Researcher: The target is an XRE family transcriptional regulator from an unclassified Mesorhizobium: MKNFDDRPERAQRLQQARIARGFKTAKAAAEFFNWRIPTYNQHETGRTGYQNWLSDYAKAFRVDESWLWSNVGRGPGGGPDLSIPDHTREKLKLLEPDDLVEVFDYLDGLVDKAVQRSRR

The starting minibinder is: LKVSEKAIRSAGSPEENINWIEPYGEIRLDELKEELVKDLGVSEEEAEKIKEEVKEDFLKFLDEFGEKKNNQ

The two are predicted to dock like this:
């Protein structure tokens, strides 16, 4: 089933959510989330609808599905829940791509440990 | 959520690399809370506490990691 009624406005809200999330380009967001770049581009320009991706996009950009689809509920602008303090950001100015992989792996490990500890 | 190494290597600058940490961290922490509540039956309040503890541990790690990078 297809719904094209509000495609330009829905595409605009998707773009707003992406930018608010800190991704300067559609390509950057698609690469970060491992989405196919041409498909995401068509959703963000309004050339095709994205109803089947709505849950994925809402989760990725931390907005309500209803806000993306119908402009109802929580959209962007709440600020990040995780904010790196300035003194830490200054120390991280020398990060390289391999360092970023290590950082993500460390967090994944913390999450896995927390889940395992909670299985009782 | 798994960020591709190709995407990471195309980022280009340290400032751009830092800008990916917060969205990655927020998504993983939200996924943690969701799993605790939905799959493991942890109360919402206890799951939020666990999420905050992991966030604090991660921020401590980031500070220590950055300190090591600056001291090389």
């Amino acid at each position: 089933m297809k719904n094209f009624d509000d495609r330009p406005e829905r595409a605009q809200r998707l773009q707003q959510a992406r930018i608010a999330r800190g991704f300067k380009t559609a390509k950057a967001a698609a690469e970060f989330f491992n989405w196919r770049i041409p498909t995401y581009n068509q959703h963000e320009t309004g050339r095709t609808g994205y109803q089947n991706w709505l849950s994925d996009y809402a989760k990725a950009f931390r907005v309500d599905e209803s806000w993306l689809w119908s402009n109802v509920g929580r959209g962007p602008g709440g600020g990040p829940d995780l904010s790196i303090p300035d003194h830490t950001r200054e120390k991280l100015k020398l990060l390289e791509p391999d360092d970023l992989v290590e950082v993500f792996d460390y967090l994944d490990g913390l999450v896995d440990k927390a889940v395992q500890r909670s299985r009782r | 959520l798994k960020v591709s190494e190709k995407a990471i290597r195309s980022a280009g600058s340290p400032e751009e690399n830092i800008n990916w940490i917060e969205p990655y961290g927020e998504i993983r922490l939200d996924e943690l809370k969701e799993e605790l509540v939905k799959d493991l039956g942890v109360s919402e309040e206890e799951a939020e506490k666990i999420k905050e503890e992991v966030k604090e541990d991660f921020l401590k790690f980031l500070d220590e990691f950055g300190e090591k990078k600056n001291n090389q």

Where does it sit?

Modeller: Mainly its second and third helices lie against the target's helical stretch from His87 to Arg119, an aromatic patch of Phe23, Phe32 and Phe33, and the loop around Leu82. All structures and binding outcomes here are computed predictions, not measurements.

Researcher: Weaker or stronger: the binder with K68R?

Modeller: Neither, by prediction. In the binder's third helix, neither lysine nor arginine at this position makes steady target contact. The starting design remains the current lead.

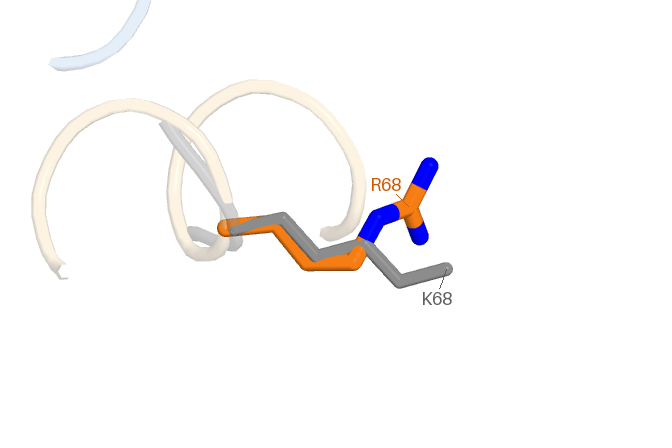
K68R, old side chain gray and new orange, with no target residue (otherwise blue) close enough to draw. The close-ups each come from a single predicted structure, whose polar contacts are dashed; the text follows the consensus of the predictions, so the two can differ.

Researcher: Is binding preserved, improved or reduced following L62T?

Modeller: Preserved in the model. The binder's Leu62, in the third helix, rests against the target's Ile84, Leu92 and Val103. The smaller threonine only grazes them, so that packing seems dispensable. Leucine stays.

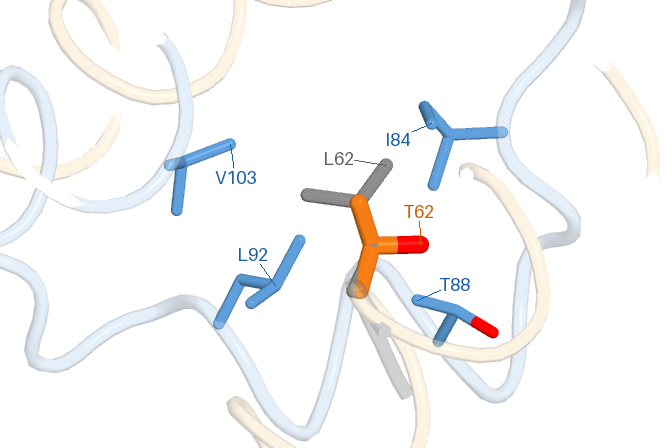
L62T with target Ile84, Thr88, Leu92 and Val103.

Researcher: Is the F65V variant a stronger or weaker binder than the current lead?

Modeller: Predicted stronger, so it becomes the current lead. Further along that helix, the binder's Phe65 touches the target's Leu95, Asp99, Glu102 and Val103, while valine keeps only Leu95. A bulky ring may sit poorly beside those acidic residues, but the contacts alone don't explain the gain.

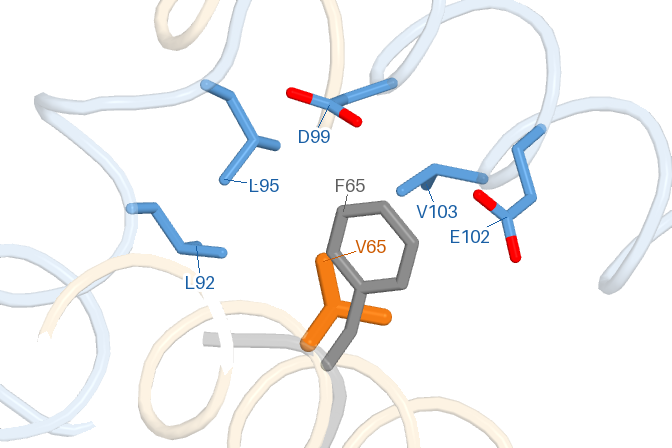
F65V with target Leu95, Asp99, Glu102 and Val103.

Researcher: Is binding gained or reduced with I27S?

Modeller: Reduced in the prediction, so the swap is dropped. Ile27, in the binder's second helix, leans on the target's Phe33. Serine trades that for a hydrogen bond to target Arg21, which apparently cannot make up for uncovering a hydrophobic ring.

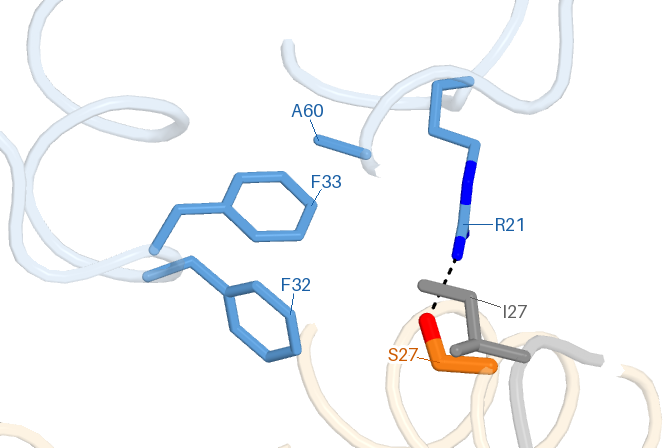
I27S with target Arg21, Phe32 and Phe33.

Researcher: How does P23V change affinity for the target?

Modeller: It is predicted to raise it, and this becomes the current lead. The binder's Pro23, a helical turn before its Ile27, touches the target's Phe23 and Phe32. Valine keeps both and adds Arg21 and Phe33. It probably fills the aromatic patch better, and unlike proline it offers a backbone NH to the helix.

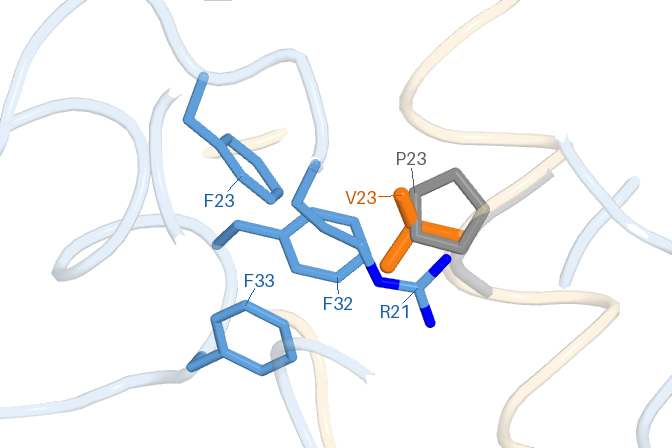
P23V with target Arg21, Phe23, Phe32 and Phe33.

Researcher: Is K2R a neutral change as far as binding goes?

Modeller: Yes, it is computed to be neutral. In the binder's opening loop, either basic residue merely brushes the target's Phe32 and Asn34. Lysine stays.

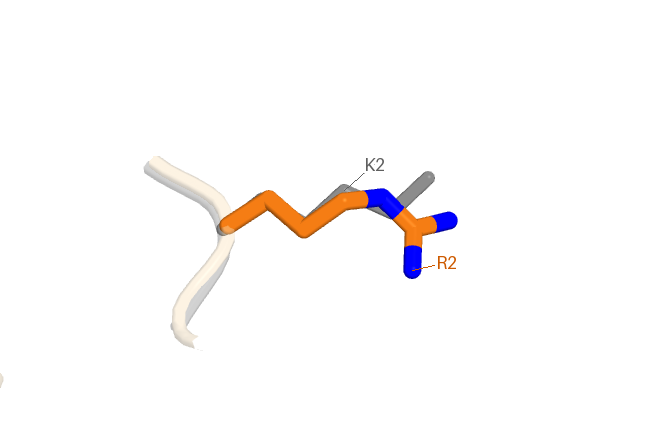
K2R, with no target residue near enough to draw.

Researcher: Weaker or stronger with I8L/K69R?

Modeller: Neither, the model says, so both are left behind. In the binder's first helix, leucine keeps Ile8's contacts with target Leu100 and Phe104 but loses Pro97 and Val101. Near the binder's far end, arginine keeps Lys69's salt bridge to target Asp99, giving up the one to Glu96 and the packing against Leu94 and Leu95.

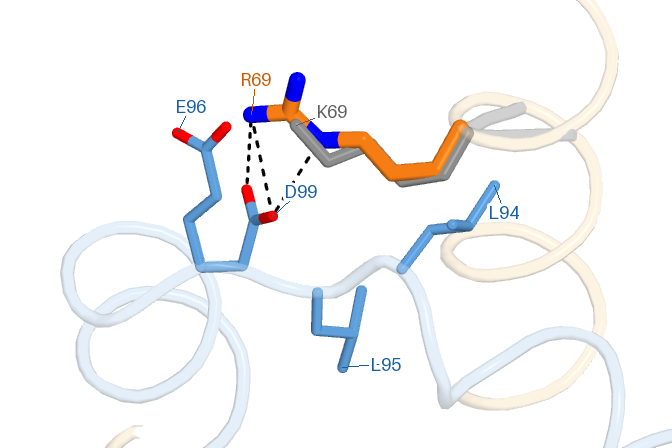
K69R with target Leu94, Leu95, Glu96 and Asp99.

Researcher: Does L59M preserve, improve or reduce binding?

Modeller: It is expected to preserve it. The binder's Leu59, in the third helix, touches target Ile84, whereas methionine touches Leu82. One hydrophobic contact replaces another on the same loop, and the current lead stands.

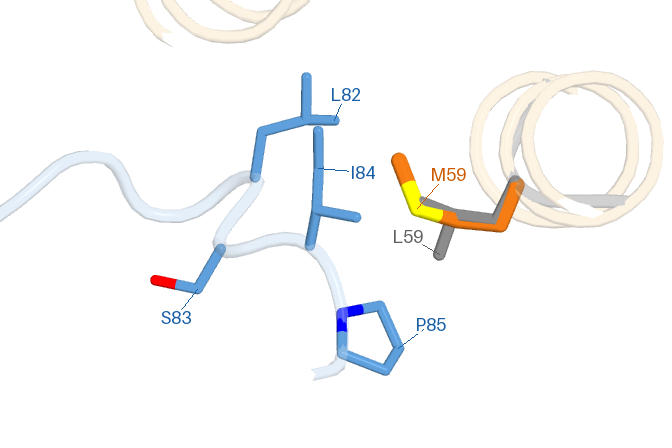
L59M with target Leu82 and Ile84.

Researcher: Is I18L/D57L stronger or weaker than the current lead?

Modeller: About on par in the prediction, so neither swap is kept. In the binder's second helix, Ile18 meets target Arg89 and Leu92, and leucine retains only Leu92. In its third, Asp57 and the replacing leucine both lie against target Leu110.

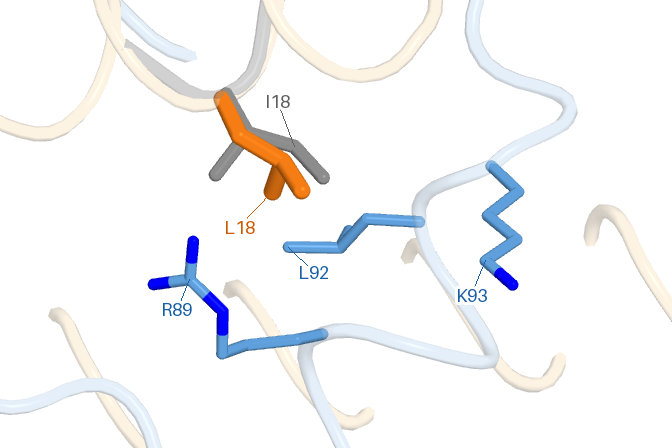
I18L with target Arg89 and Leu92.

Researcher: Is binding gained or reduced with E35Q?

Modeller: Neither; predicted binding is unchanged. Glutamine keeps the contact that the binder's Glu35, in the second helix, makes with target Val115, but loses the salt bridge to Arg119. That charge pair seems to contribute little. Glutamate stays.

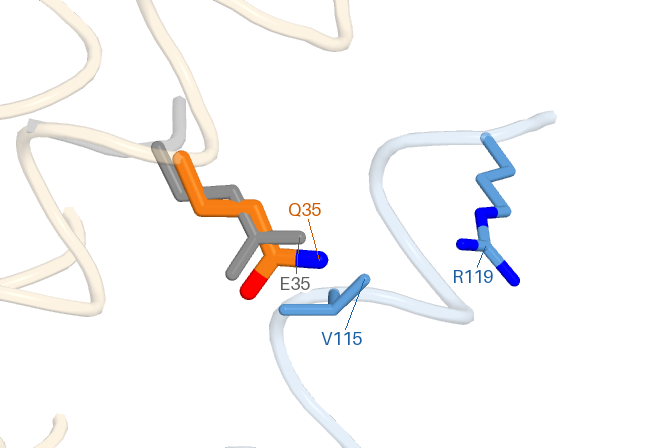
E35Q with target Val115 and Arg119.

Researcher: What does L1F/W20Y do to affinity?

Modeller: It probably raises it, by the model, and both swaps enter the current lead. At the binder's tip, Leu1 touches target Phe33, while phenylalanine also reaches Phe32. In the second helix, Trp20 touches target Phe32, while tyrosine adds Phe23 and Leu100. Both rings plausibly suit the aromatic patch, but arriving together, neither can take the credit.

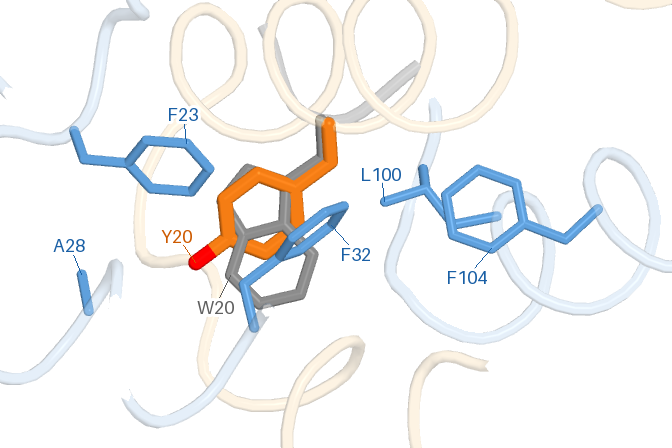
W20Y with target Phe23, Phe32 and Leu100.

Researcher: Is N17L neutral for binding?

Modeller: Yes, as modelled. Asn17, early in the binder's second helix, hydrogen bonds to the backbone of target Leu95 and touches Leu100. Leucine loses that bond but nestles against Leu95, Glu96, Pro97 and Leu100, perhaps an even trade. Asparagine stays.

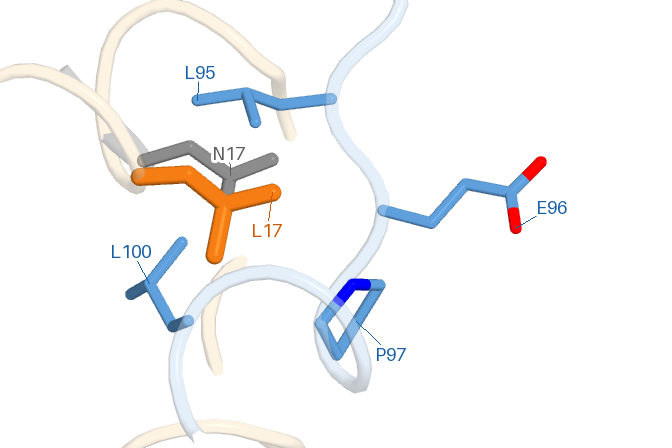
N17L with target Leu95, Glu96, Pro97 and Leu100.

Researcher: Weaker or stronger: the binder with Y24M?

Modeller: Predicted weaker, so it is discarded. Tyr24, in the binder's second helix, lies against target Phe104, Leu107 and Asp108, and hydrogen bonds to Asp108. Methionine keeps Phe104 and picks up Phe32 but loses the rest. A ring with a hydroxyl likely suits this spot, where hydrophobic surface borders an acidic group.

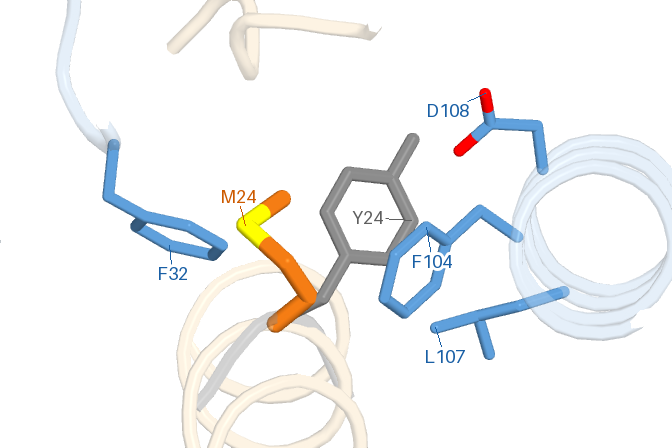
Y24M with target Phe32, Phe104, Leu107 and Asp108.

Researcher: Is binding preserved, improved or reduced following R9H?

Modeller: Preserved, according to the prediction. Arg9, in the binder's first helix, touches target Pro97 and forms a salt bridge with Asp98. Histidine keeps the touch and substitutes a hydrogen bond, so a full charge seems unnecessary. Arginine stays.

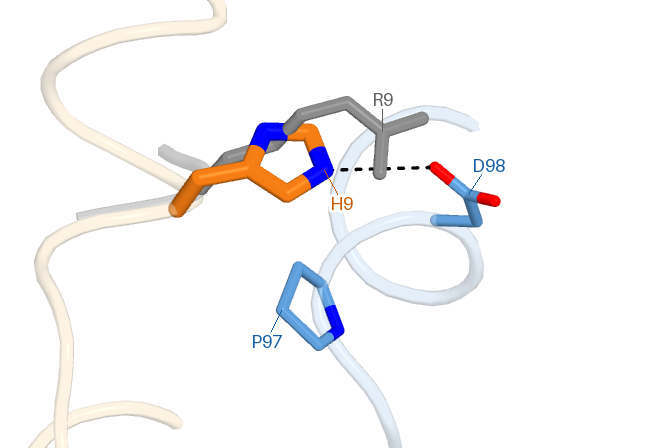
R9H with target Pro97 and Asp98.

Researcher: Is V42Q a stronger or weaker binder than the current lead?

Modeller: Neither; it is modelled as about equal and isn't adopted. The binder's Val42, in the loop after the second helix, hardly reaches target Ser118. Glutamine hydrogen bonds to it, but at the rim such a bond may just replace one with water.

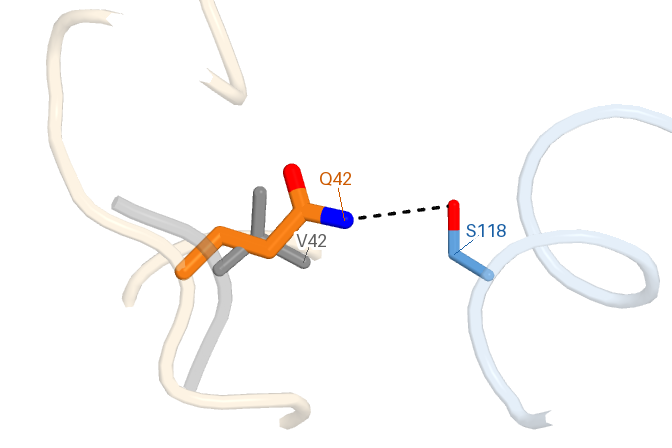
V42Q with target Ser118.

Researcher: Is binding gained or reduced with L40W?

Modeller: Neither, as computed. Leu40, late in the binder's second helix, touches target Ser118 and Arg119. Tryptophan touches Val115 and Arg119, and the salt bridge from binder Glu35 disappears. Extra bulk brings no apparent benefit, so leucine stays.

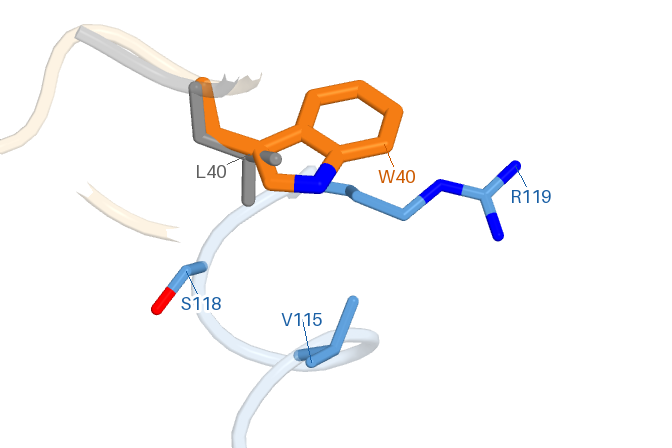
L40W with target Val115, Ser118 and Arg119.

Researcher: How does D57A change affinity?

Modeller: The prediction probably leaves it unchanged. Alanine touches target Leu110 just as the binder's Asp57 does, and as leucine did in the paired swap. This position looks tolerant of size and charge. Aspartate stays.

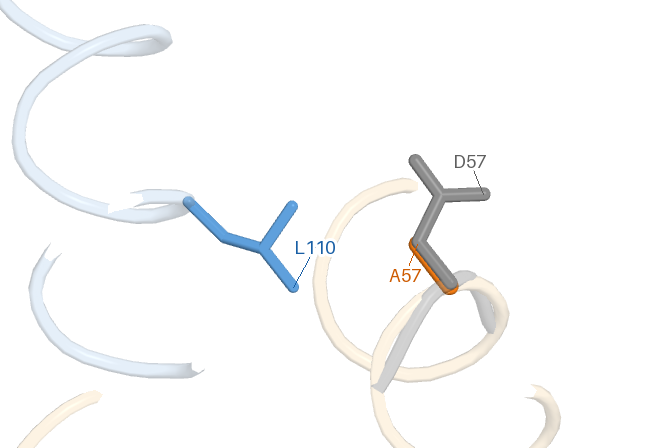
D57A with target Leu110.

Researcher: Is V23M/N70K a neutral change?

Modeller: No, it is predicted to be highly detrimental and is rejected. Methionine keeps the contacts of the binder's Val23 with target Arg21, Phe23 and Phe32 but loses Phe33. Lysine loses the hydrogen bond from the binder's Asn70 to the backbone of target Lys91, and brings a positive charge beside that lysine. Poor fit, repulsion or both could be responsible; this step cannot separate them.

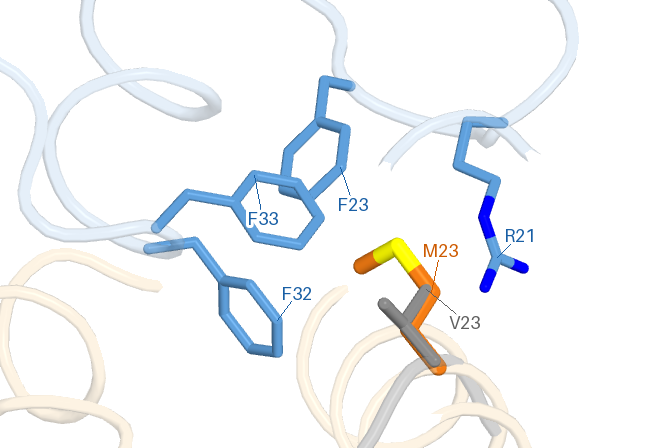
V23M with target Arg21, Phe23, Phe32 and Phe33.

Researcher: Which design is best overall?

Modeller: The one carrying L1F/W20Y/P23V/F65V. It is predicted to bind far better than the start, with a confidently modelled interface: FKVSEKAIRSAGSPEENINYIEVYGEIRLDELKEELVKDLGVSEEEAEKIKEEVKEDFLKFLDEVGEKKNNQ

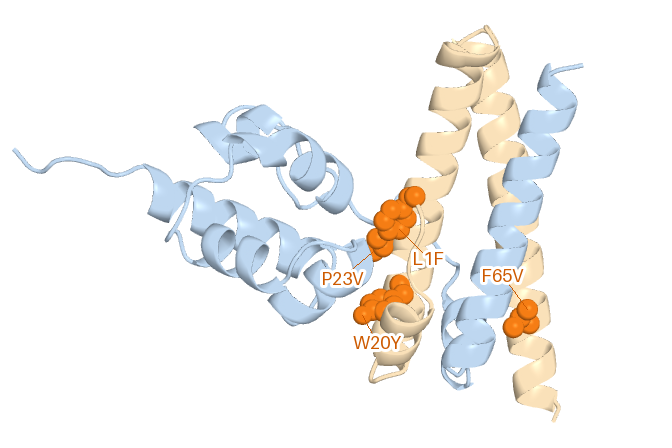
The final complex, target pale blue and binder pale orange, with side chains that differ from the start as orange spheres.

Researcher: What does this target want from a binder?

Modeller: The predictions favor hydrophobic cover for the target's Phe23, Phe32 and Phe33: a compact valine at binder position 23, isoleucine at 27 and, as a pair, phenylalanine at 1 and tyrosine at 20. They also favor tyrosine at binder position 24, joining target Phe104 and Leu107 to Asp108, and valine over phenylalanine at 65.

The modelled interface also rests on binder Phe58 and Phe61 against target Val103, and on salt bridges from binder Glu26 to target Arg21 and Arg62 and from binder Arg28 to target Asp108, though no swap tests these. Binder positions 9, 35, 40, 42 and 57 look tolerant. In the binder, the predictions argue against a small polar residue at 27, methionine at 24, and combining methionine at 23 with lysine at 70.